Side-chain preferences of a nanobody designed against a beetle SH3 domain-binding glutamic acid-rich-like protein

An isoleucine, set in a loop among small and polar neighbours, was the most distinctive residue of the site studied on the SH3 domain-binding glutamic acid-rich-like protein of Tenebrionidae. The binder was a nanobody of 123 residues. All structures and binding changes described here came from computational assessment of predicted interfaces, and none was measured.

The target sequence was: MVVKVYISRTSGDMEIKSRQQAVLQILDSKKIIHEVIDIAEEDNKEQKEFMQKNATSIGATAMEPNPVHSLPPQIFNDGEYCGDYDEFEMANENKDLDRFLKLVPEEVEIHTSTAEMKISSNQQEEINDT

The starting nanobody was: QVQLVESGGGLVQPGGSLRLSCAASGRSFIYHSINWVRQPPGKGLEWVSGINPNGDQTVYADSVEGRFTIIRDNDKKMVYLQMTSLKTEDTAVYYCAKNVKYDEDGNPEIPSEGQGTQVTVSS

The predicted pose of the binder on its target:
Amino acid sequence: MVVKVYISRTSGDMEIKSRQQAVLQILDSKKIIHEVIDIAEEDNKEQKEFMQKNATSIGATAMEPNPVHSLPPQIFNDGEYCGDYDEFEMANENKDLDRFLKLVPEEVEIHTSTAEMKISSNQQEEINDT
Amino acid sequence: QVQLVESGGGLVQPGGSLRLSCAASGRSFIYHSINWVRQPPGKGLEWVSGINPNGDQTVYADSVEGRFTIIRDNDKKMVYLQMTSLKTEDTAVYYCAKNVKYDEDGNPEIPSEGQGTQVTVSS
């Protein structure tokens, strides 16, 4: 699983450039392994189409107040959509970026030696609660 | 997992008002933009409105701008769609969703199997 940040290096929109820089700087400072995908590169046409189909954000800029496609940056964990700049920033401000990036497992794997556990009919399974 | 449940629909006369509610569960609600989409009778889904995580950016489809207002209350994990000056064209099942993907024809798709809430505008 690898965090992927879709950007456009050739964007003429300074708000987009600032957002892209902020996301990458935060990921770098937190030592989060990530891959950068520049959708403006000719070799990345399929990746651009993937981002446009699978990213679902309402973010806009003064230059693009009603974008036809979600604007970069867009953050994925492999093929799973995490969010846009606004969502990334909110998760970071709430100190929950690892969960936002899907790097923290939501499931606690427990090797129960018996089924006592399943229904745990008595109450103590809250250890692995979300 | 964020779960979203819509409510507040009903029968209303043209020119009337309704407020739809979207109740969320799950701790990650406050990280996500929330959208309203609607499905008019016999038609595909169309996007209506969206609001970013902290609520300071709202966007509207041209057909509802000036008549609908999207609001969120992160403490209560609620999103609302205040609808006024309703028209018969606003008749639809309304859904709230955190993600709105678009198909090859440019139509919204909702990955949720939510129930939606019916709004009927009829005299």

Residues were numbered sequentially along each chain, without an antibody scheme. At the outset, binder N52 and V59 rested against that isoleucine, target I58, while binder R27, Y31, S33 and P53 met a largely helical surface between target D86 and R99. Each round was compared with the best design so far, called the reference.

The first round tested E104D in the binder's CDR3, where the glutamate had no lasting contact with the target. With this swap in place, the nanobody was predicted to bind better. The aspartate formed a salt bridge with target K53. Since the charge was unchanged, the shorter side chain probably held its carboxylate in a more useful position. The swap was kept.

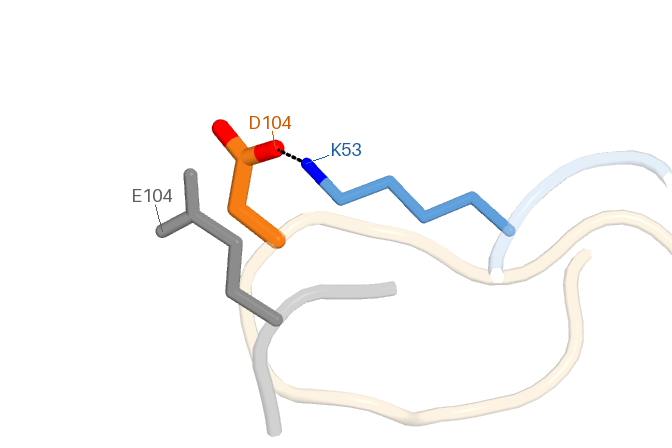
E104D beside target K53, with the old binder laid onto the new pose, the old side chain in gray, the new in orange and the target residue in blue. In every panel, a dashed line is a polar contact in that particular model; only those that persist from model to model count as bonds in the text.

S28T altered a CDR1 serine that hydrogen-bonded to target E106 through both backbone and side chain. The computed outcome was a gain in binding. Threonine retained the side-chain bond, though not the backbone one, and lay against target R99 and E106. Its extra methyl group plausibly added packing without sacrificing the hydroxyl, and T28 entered the reference.

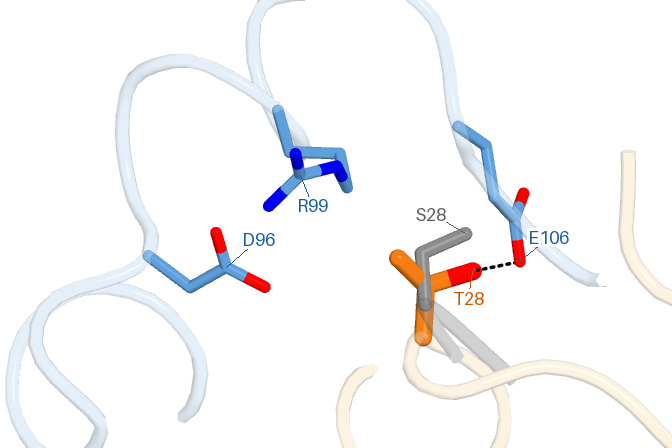
S28T with target D96, R99 and E106.

Y31N replaced a CDR1 tyrosine that lay across target M90, A91, N94 and D96 and hydrogen-bonded to D96. In predicted binding, the variant was severely impaired. It could not be placed reliably on the target, so its contacts were unknown. Asparagine was presumably too small and polar to cover this partly nonpolar helical patch, and tyrosine stayed.

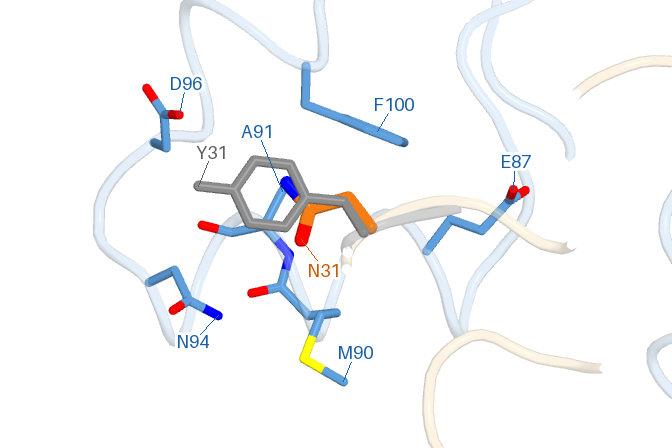
Y31N laid onto the earlier design's pose, with target E87, M90, A91, N94, D96 and F100.

E109I changed a binder CDR3 glutamate that had no consistent partner on the target. Modelled binding went down, and the swap was dropped. Isoleucine found no partner either. Elsewhere, binder H32 lost its hydrogen bond to target E87, while binder N52 and Q57 gained bonds to target D86 and the A60 backbone, respectively. These mixed changes did not clearly explain the result.

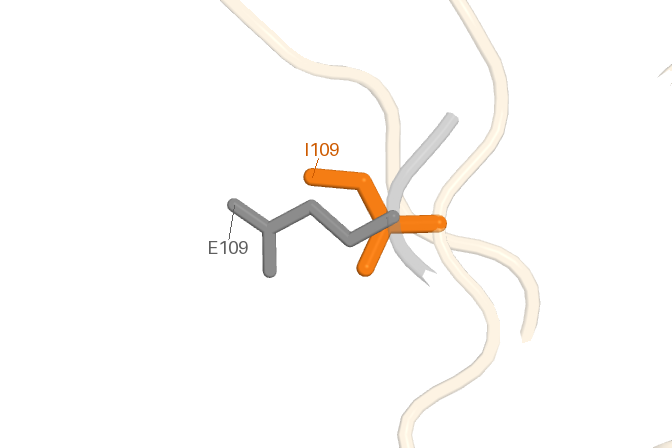
E109I on the binder, with no target residue near enough to be drawn.

Q57R lengthened a CDR2 residue that only grazed target I58, G59, A60 and D86. Judged against the reference, the predicted effect was an improvement. Arginine hydrogen-bonded to the backbone of target I58 and P65 and leaned on A60. Its reach and hydrogen-bond donors probably suited the exposed carbonyls of this loop. R57 was carried forward.

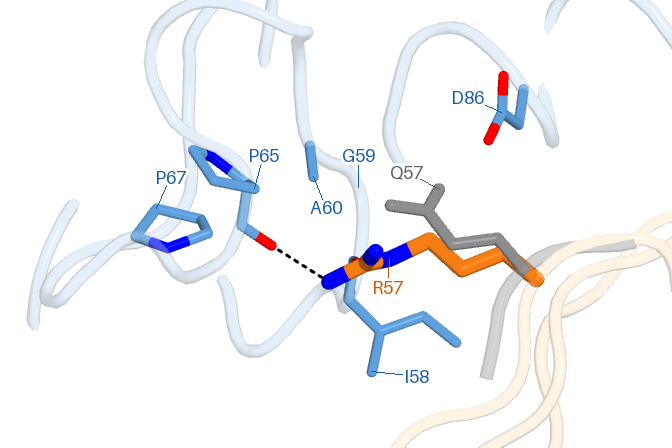
Q57R with target I58, G59, A60, P65, P67 and D86.

The next round combined N35E and P53G. Binder N35 had only brushed target I58, whereas P53, in CDR2, sat against target D86, E87 and M90. The pair was predicted to bind much more loosely and was discarded. E35 scarcely reached target T56, G53 made only glancing contact with E87 and M90, and the salt bridge from binder R27 to target D96 disappeared. Lost proline packing, a more flexible loop or added negative charge near an acidic surface could each have contributed, but the swaps were not tested separately.

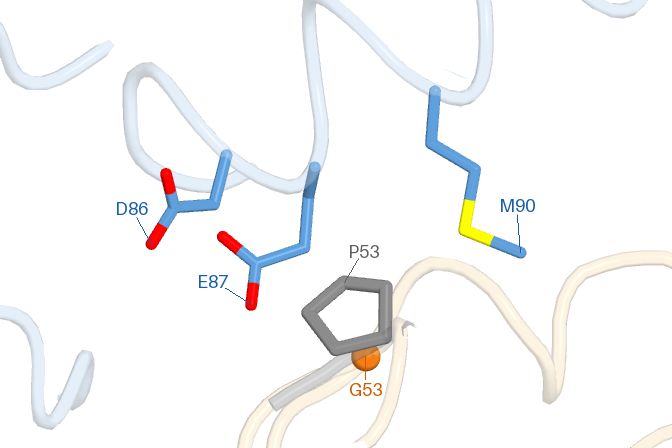
P53G with target D86, E87 and M90.

P53I then changed the proline alone, at the same contact with target D86, E87 and M90. With isoleucine there, the nanobody was expected to bind far worse. The new side chain touched the same residues, but binder H32 lost its bond to target E87 and binder Y102 left target T56. Proline may therefore have mattered for the loop shape it imposed as much as for its surface, and it was retained.

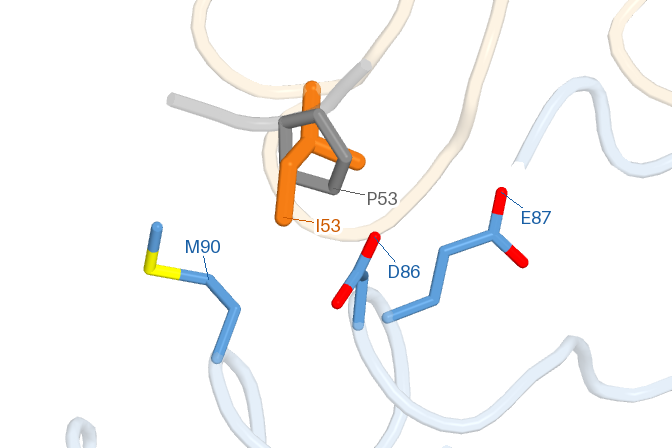
P53I with target D86, E87 and M90.

R27W removed a CDR1 arginine that formed a salt bridge with target D96 while lying against the like-charged R99. The modelled outcome was a loss of binding. The pose shifted, and tryptophan contacted target R99, E109 and N122 and bonded to the backbone of E106. The salt bridge was gone, although difficulty accommodating the bulky ring may have mattered more. The reference stood.

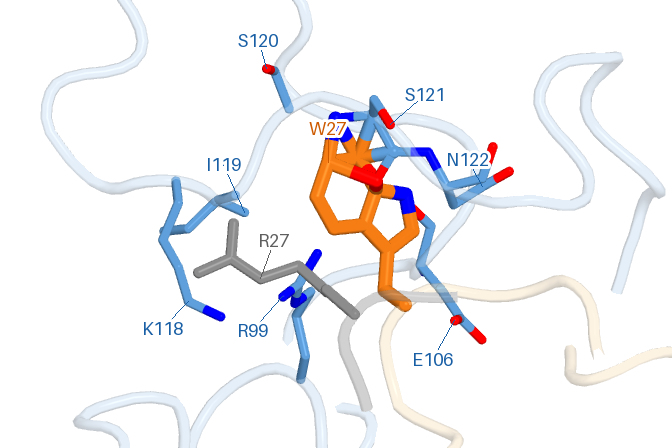
R27W with target R99, E106 and K118 to N122.

G50V added a side chain at the edge of CDR2, where glycine made only faint contact with target I58. In computed binding, this variant was greatly impaired. Valine gained no steady contact, binder R57 exchanged its bonds to the target I58 and P65 backbone for one to A60, and binder H32 lost its bond to target E87. The branched side chain probably crowded its neighbours out of position, so glycine remained.

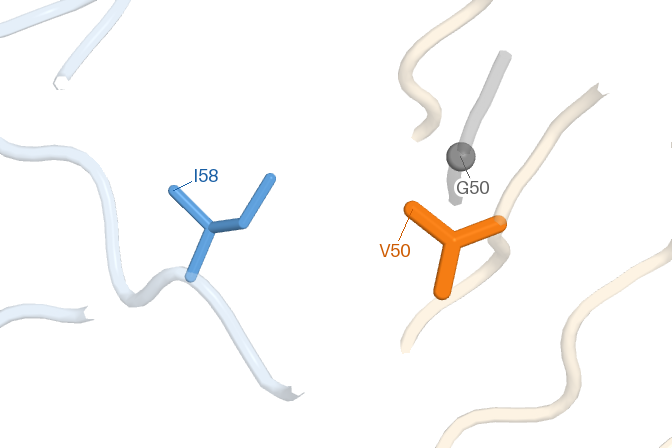
G50V with target I58.

S33H and N35H were introduced together at the end of CDR1. Binder S33 had rested on target I58 and bonded through its backbone to E87, while N35 lay just within reach of I58. Predicted binding went up. H33 kept the serine's contacts, added packing against target S57, D84 and E87, and hydrogen-bonded to D84. H35 settled on target T56 and bonded to its backbone, and binder N99 gained bonds to the backbone of target N54 and T56. The imidazole rings seemed to fill space while satisfying polar groups, though neither could be credited alone. Both joined the reference.

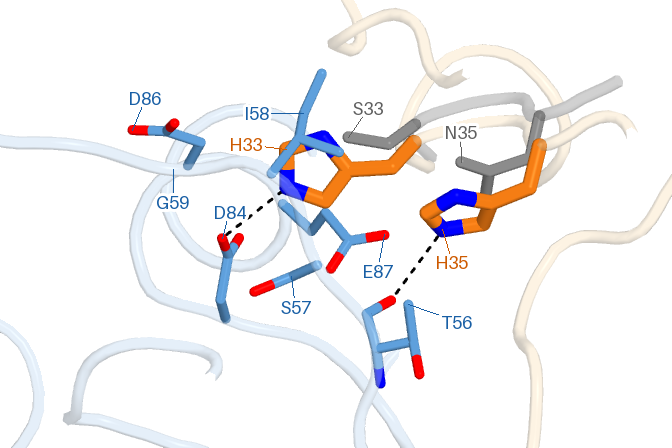
S33H and N35H with target T56 to G59, D84, D86 and E87.

R27N returned to the binder arginine that paired with target D96 and lay beside R99. Relative to the reference, the computed effect was neutral. Asparagine gave up those contacts and bonded through its own backbone to target E106. The salt bridge thus appeared dispensable, perhaps because repulsion from R99 offset it, which made bulk the likelier problem with tryptophan. R27 was left in place.

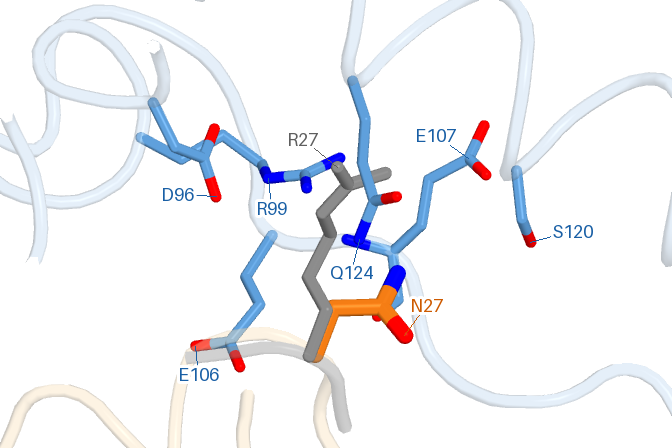
R27N with target D96, R99, E106, E107, S120 and Q124.

V100Y enlarged a CDR3 valine that nestled against target T56 and hydrogen-bonded to it through the binder backbone. The variant was predicted to hold the target more loosely and was set aside. Tyrosine still touched T56, but the backbone bond was lost, along with the packing of binder H35 on T56 and the bonds from binder N99 to the target backbone. The ring was probably too large for this closely fitted region.

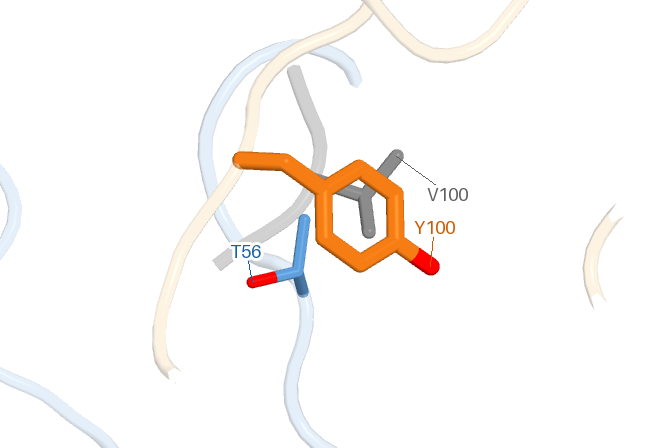
V100Y with target T56.

R57W exchanged the binder arginine that touched target I58 and bonded to the backbone of I58 and P65. With tryptophan in place, the nanobody was expected to bind about as well as before. Both interactions with I58 survived, while the P65 bond and the contact of binder N52 with I58 did not. A large side chain able to donate a hydrogen bond appeared sufficient here. The reference kept arginine.

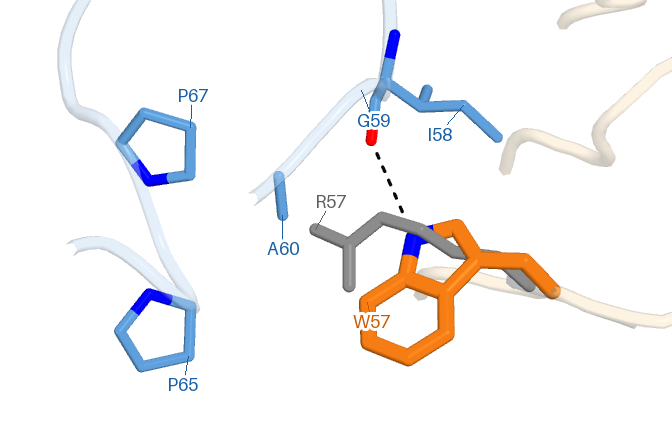
R57W with target I58, G59, A60, P65 and P67.

V100G stripped away the binder side chain that lay on target T56. The predicted result was a loss of binding. Glycine only skimmed target N54 and T56, binder H35 and R57 lost their packing on the target loop, and binder N99 lost its bond to N54. An unfilled space and a freer backbone probably loosened the surrounding contacts, and the swap was not adopted.

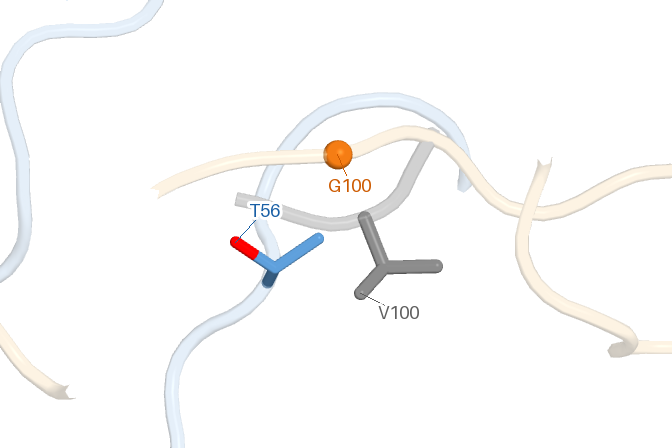
V100G with target T56.

V100T preserved the branched shape of the same valine beside target T56 but replaced a methyl group with a hydroxyl. In modelled binding, the variant was impaired. Threonine kept the backbone bond to T56 but no longer packed against it, and the same neighbouring contacts lapsed as with glycine. Taken together, the swaps at this position suggested a need for both moderate size and a nonpolar surface. Valine stayed.

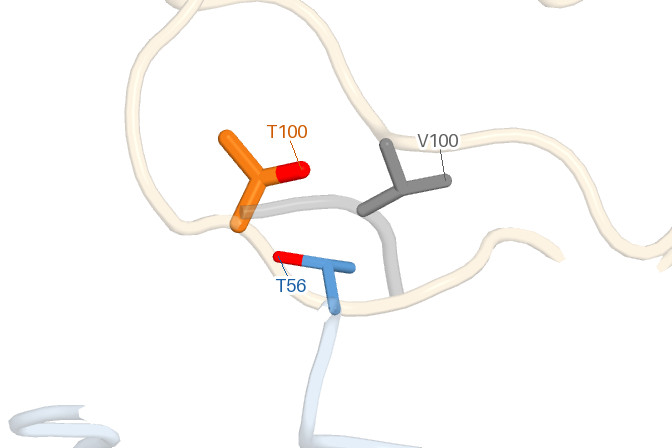
V100T with target T56.

Y31M revisited the binder tyrosine that covered target M90, A91, N94 and D96 and bonded to D96. Computed binding stayed about level. Methionine still lay on M90, A91 and D96, without the hydrogen bond or the N94 contact. Set beside the asparagine result, this implied that nonpolar coverage mattered more than the hydroxyl or the aromatic ring itself. Y31 remained in the reference.

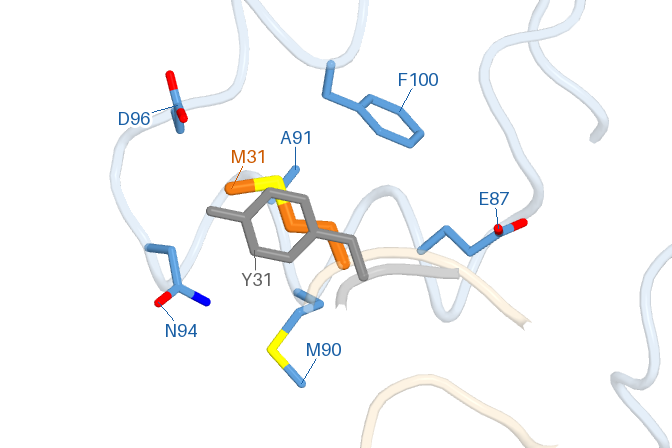
Y31M with target E87, M90, A91, N94, D96 and F100.

H33W enlarged the binder histidine lodged among target S57, I58, D84 and E87. Against the reference, the predicted effect was a large reduction in binding. Tryptophan preserved the hydrogen bonds to D84 and E87 but lost contact with S57 and I58. The pose shifted, and binder H35 and N52 came away from target T56 and I58, respectively. The larger ring probably pushed the nanobody off the target loop, and histidine was retained.

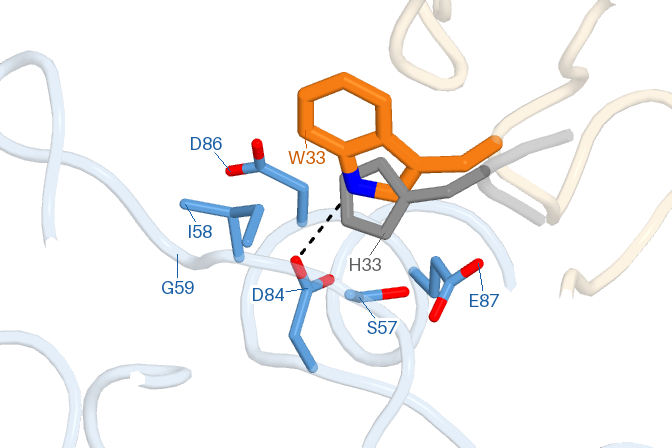
H33W with target S57, I58, G59, D84, D86 and E87.

The best design overall was the reference established in the tenth round, carrying S28T, S33H, N35H, Q57R and E104D. It was predicted to bind far better than the starting nanobody, and its interface was modelled with confidence.

Its sequence was: QVQLVESGGGLVQPGGSLRLSCAASGRTFIYHHIHWVRQPPGKGLEWVSGINPNGDRTVYADSVEGRFTIIRDNDKKMVYLQMTSLKTEDTAVYYCAKNVKYDDDGNPEIPSEGQGTQVTVSS

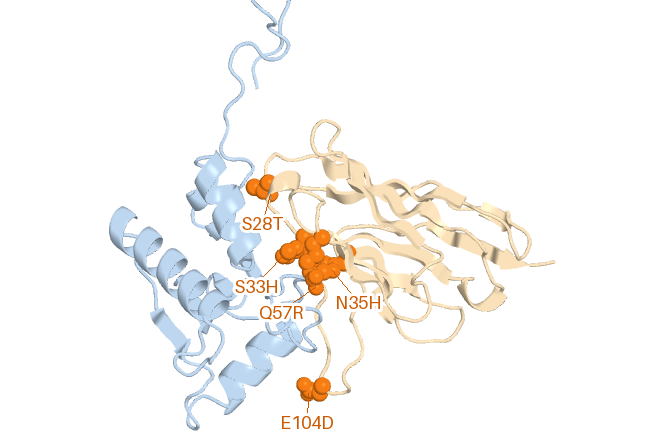
The whole final complex, with the target in pale blue, the binder in pale orange and the side chains that differ from the start as orange spheres.

On the target's K53 to P65 stretch, the predictions favored close packing around T56 and I58 together with hydrogen bonds to the backbone. In the binder, this meant the histidine pair at 33 and 35, a compact nonpolar valine at 100, a large hydrogen-bond donor such as arginine or tryptophan at 57, and an aspartate at 104 facing target K53. On the helical side, they favored tyrosine or methionine at binder position 31 over target M90 and A91, proline at 53 against E87 and M90, and threonine at 28 beside R99 and E106, while position 27 accepted arginine or asparagine. They disfavored tryptophan at binder positions 27 and 33, asparagine at 31, valine in place of G50, isoleucine at 53 or 109, and the larger, smaller or more polar residues tried at 100. Across the site, the preferred side chains were generally those that filled the available space while leaving their neighbours' hydrogen bonds intact.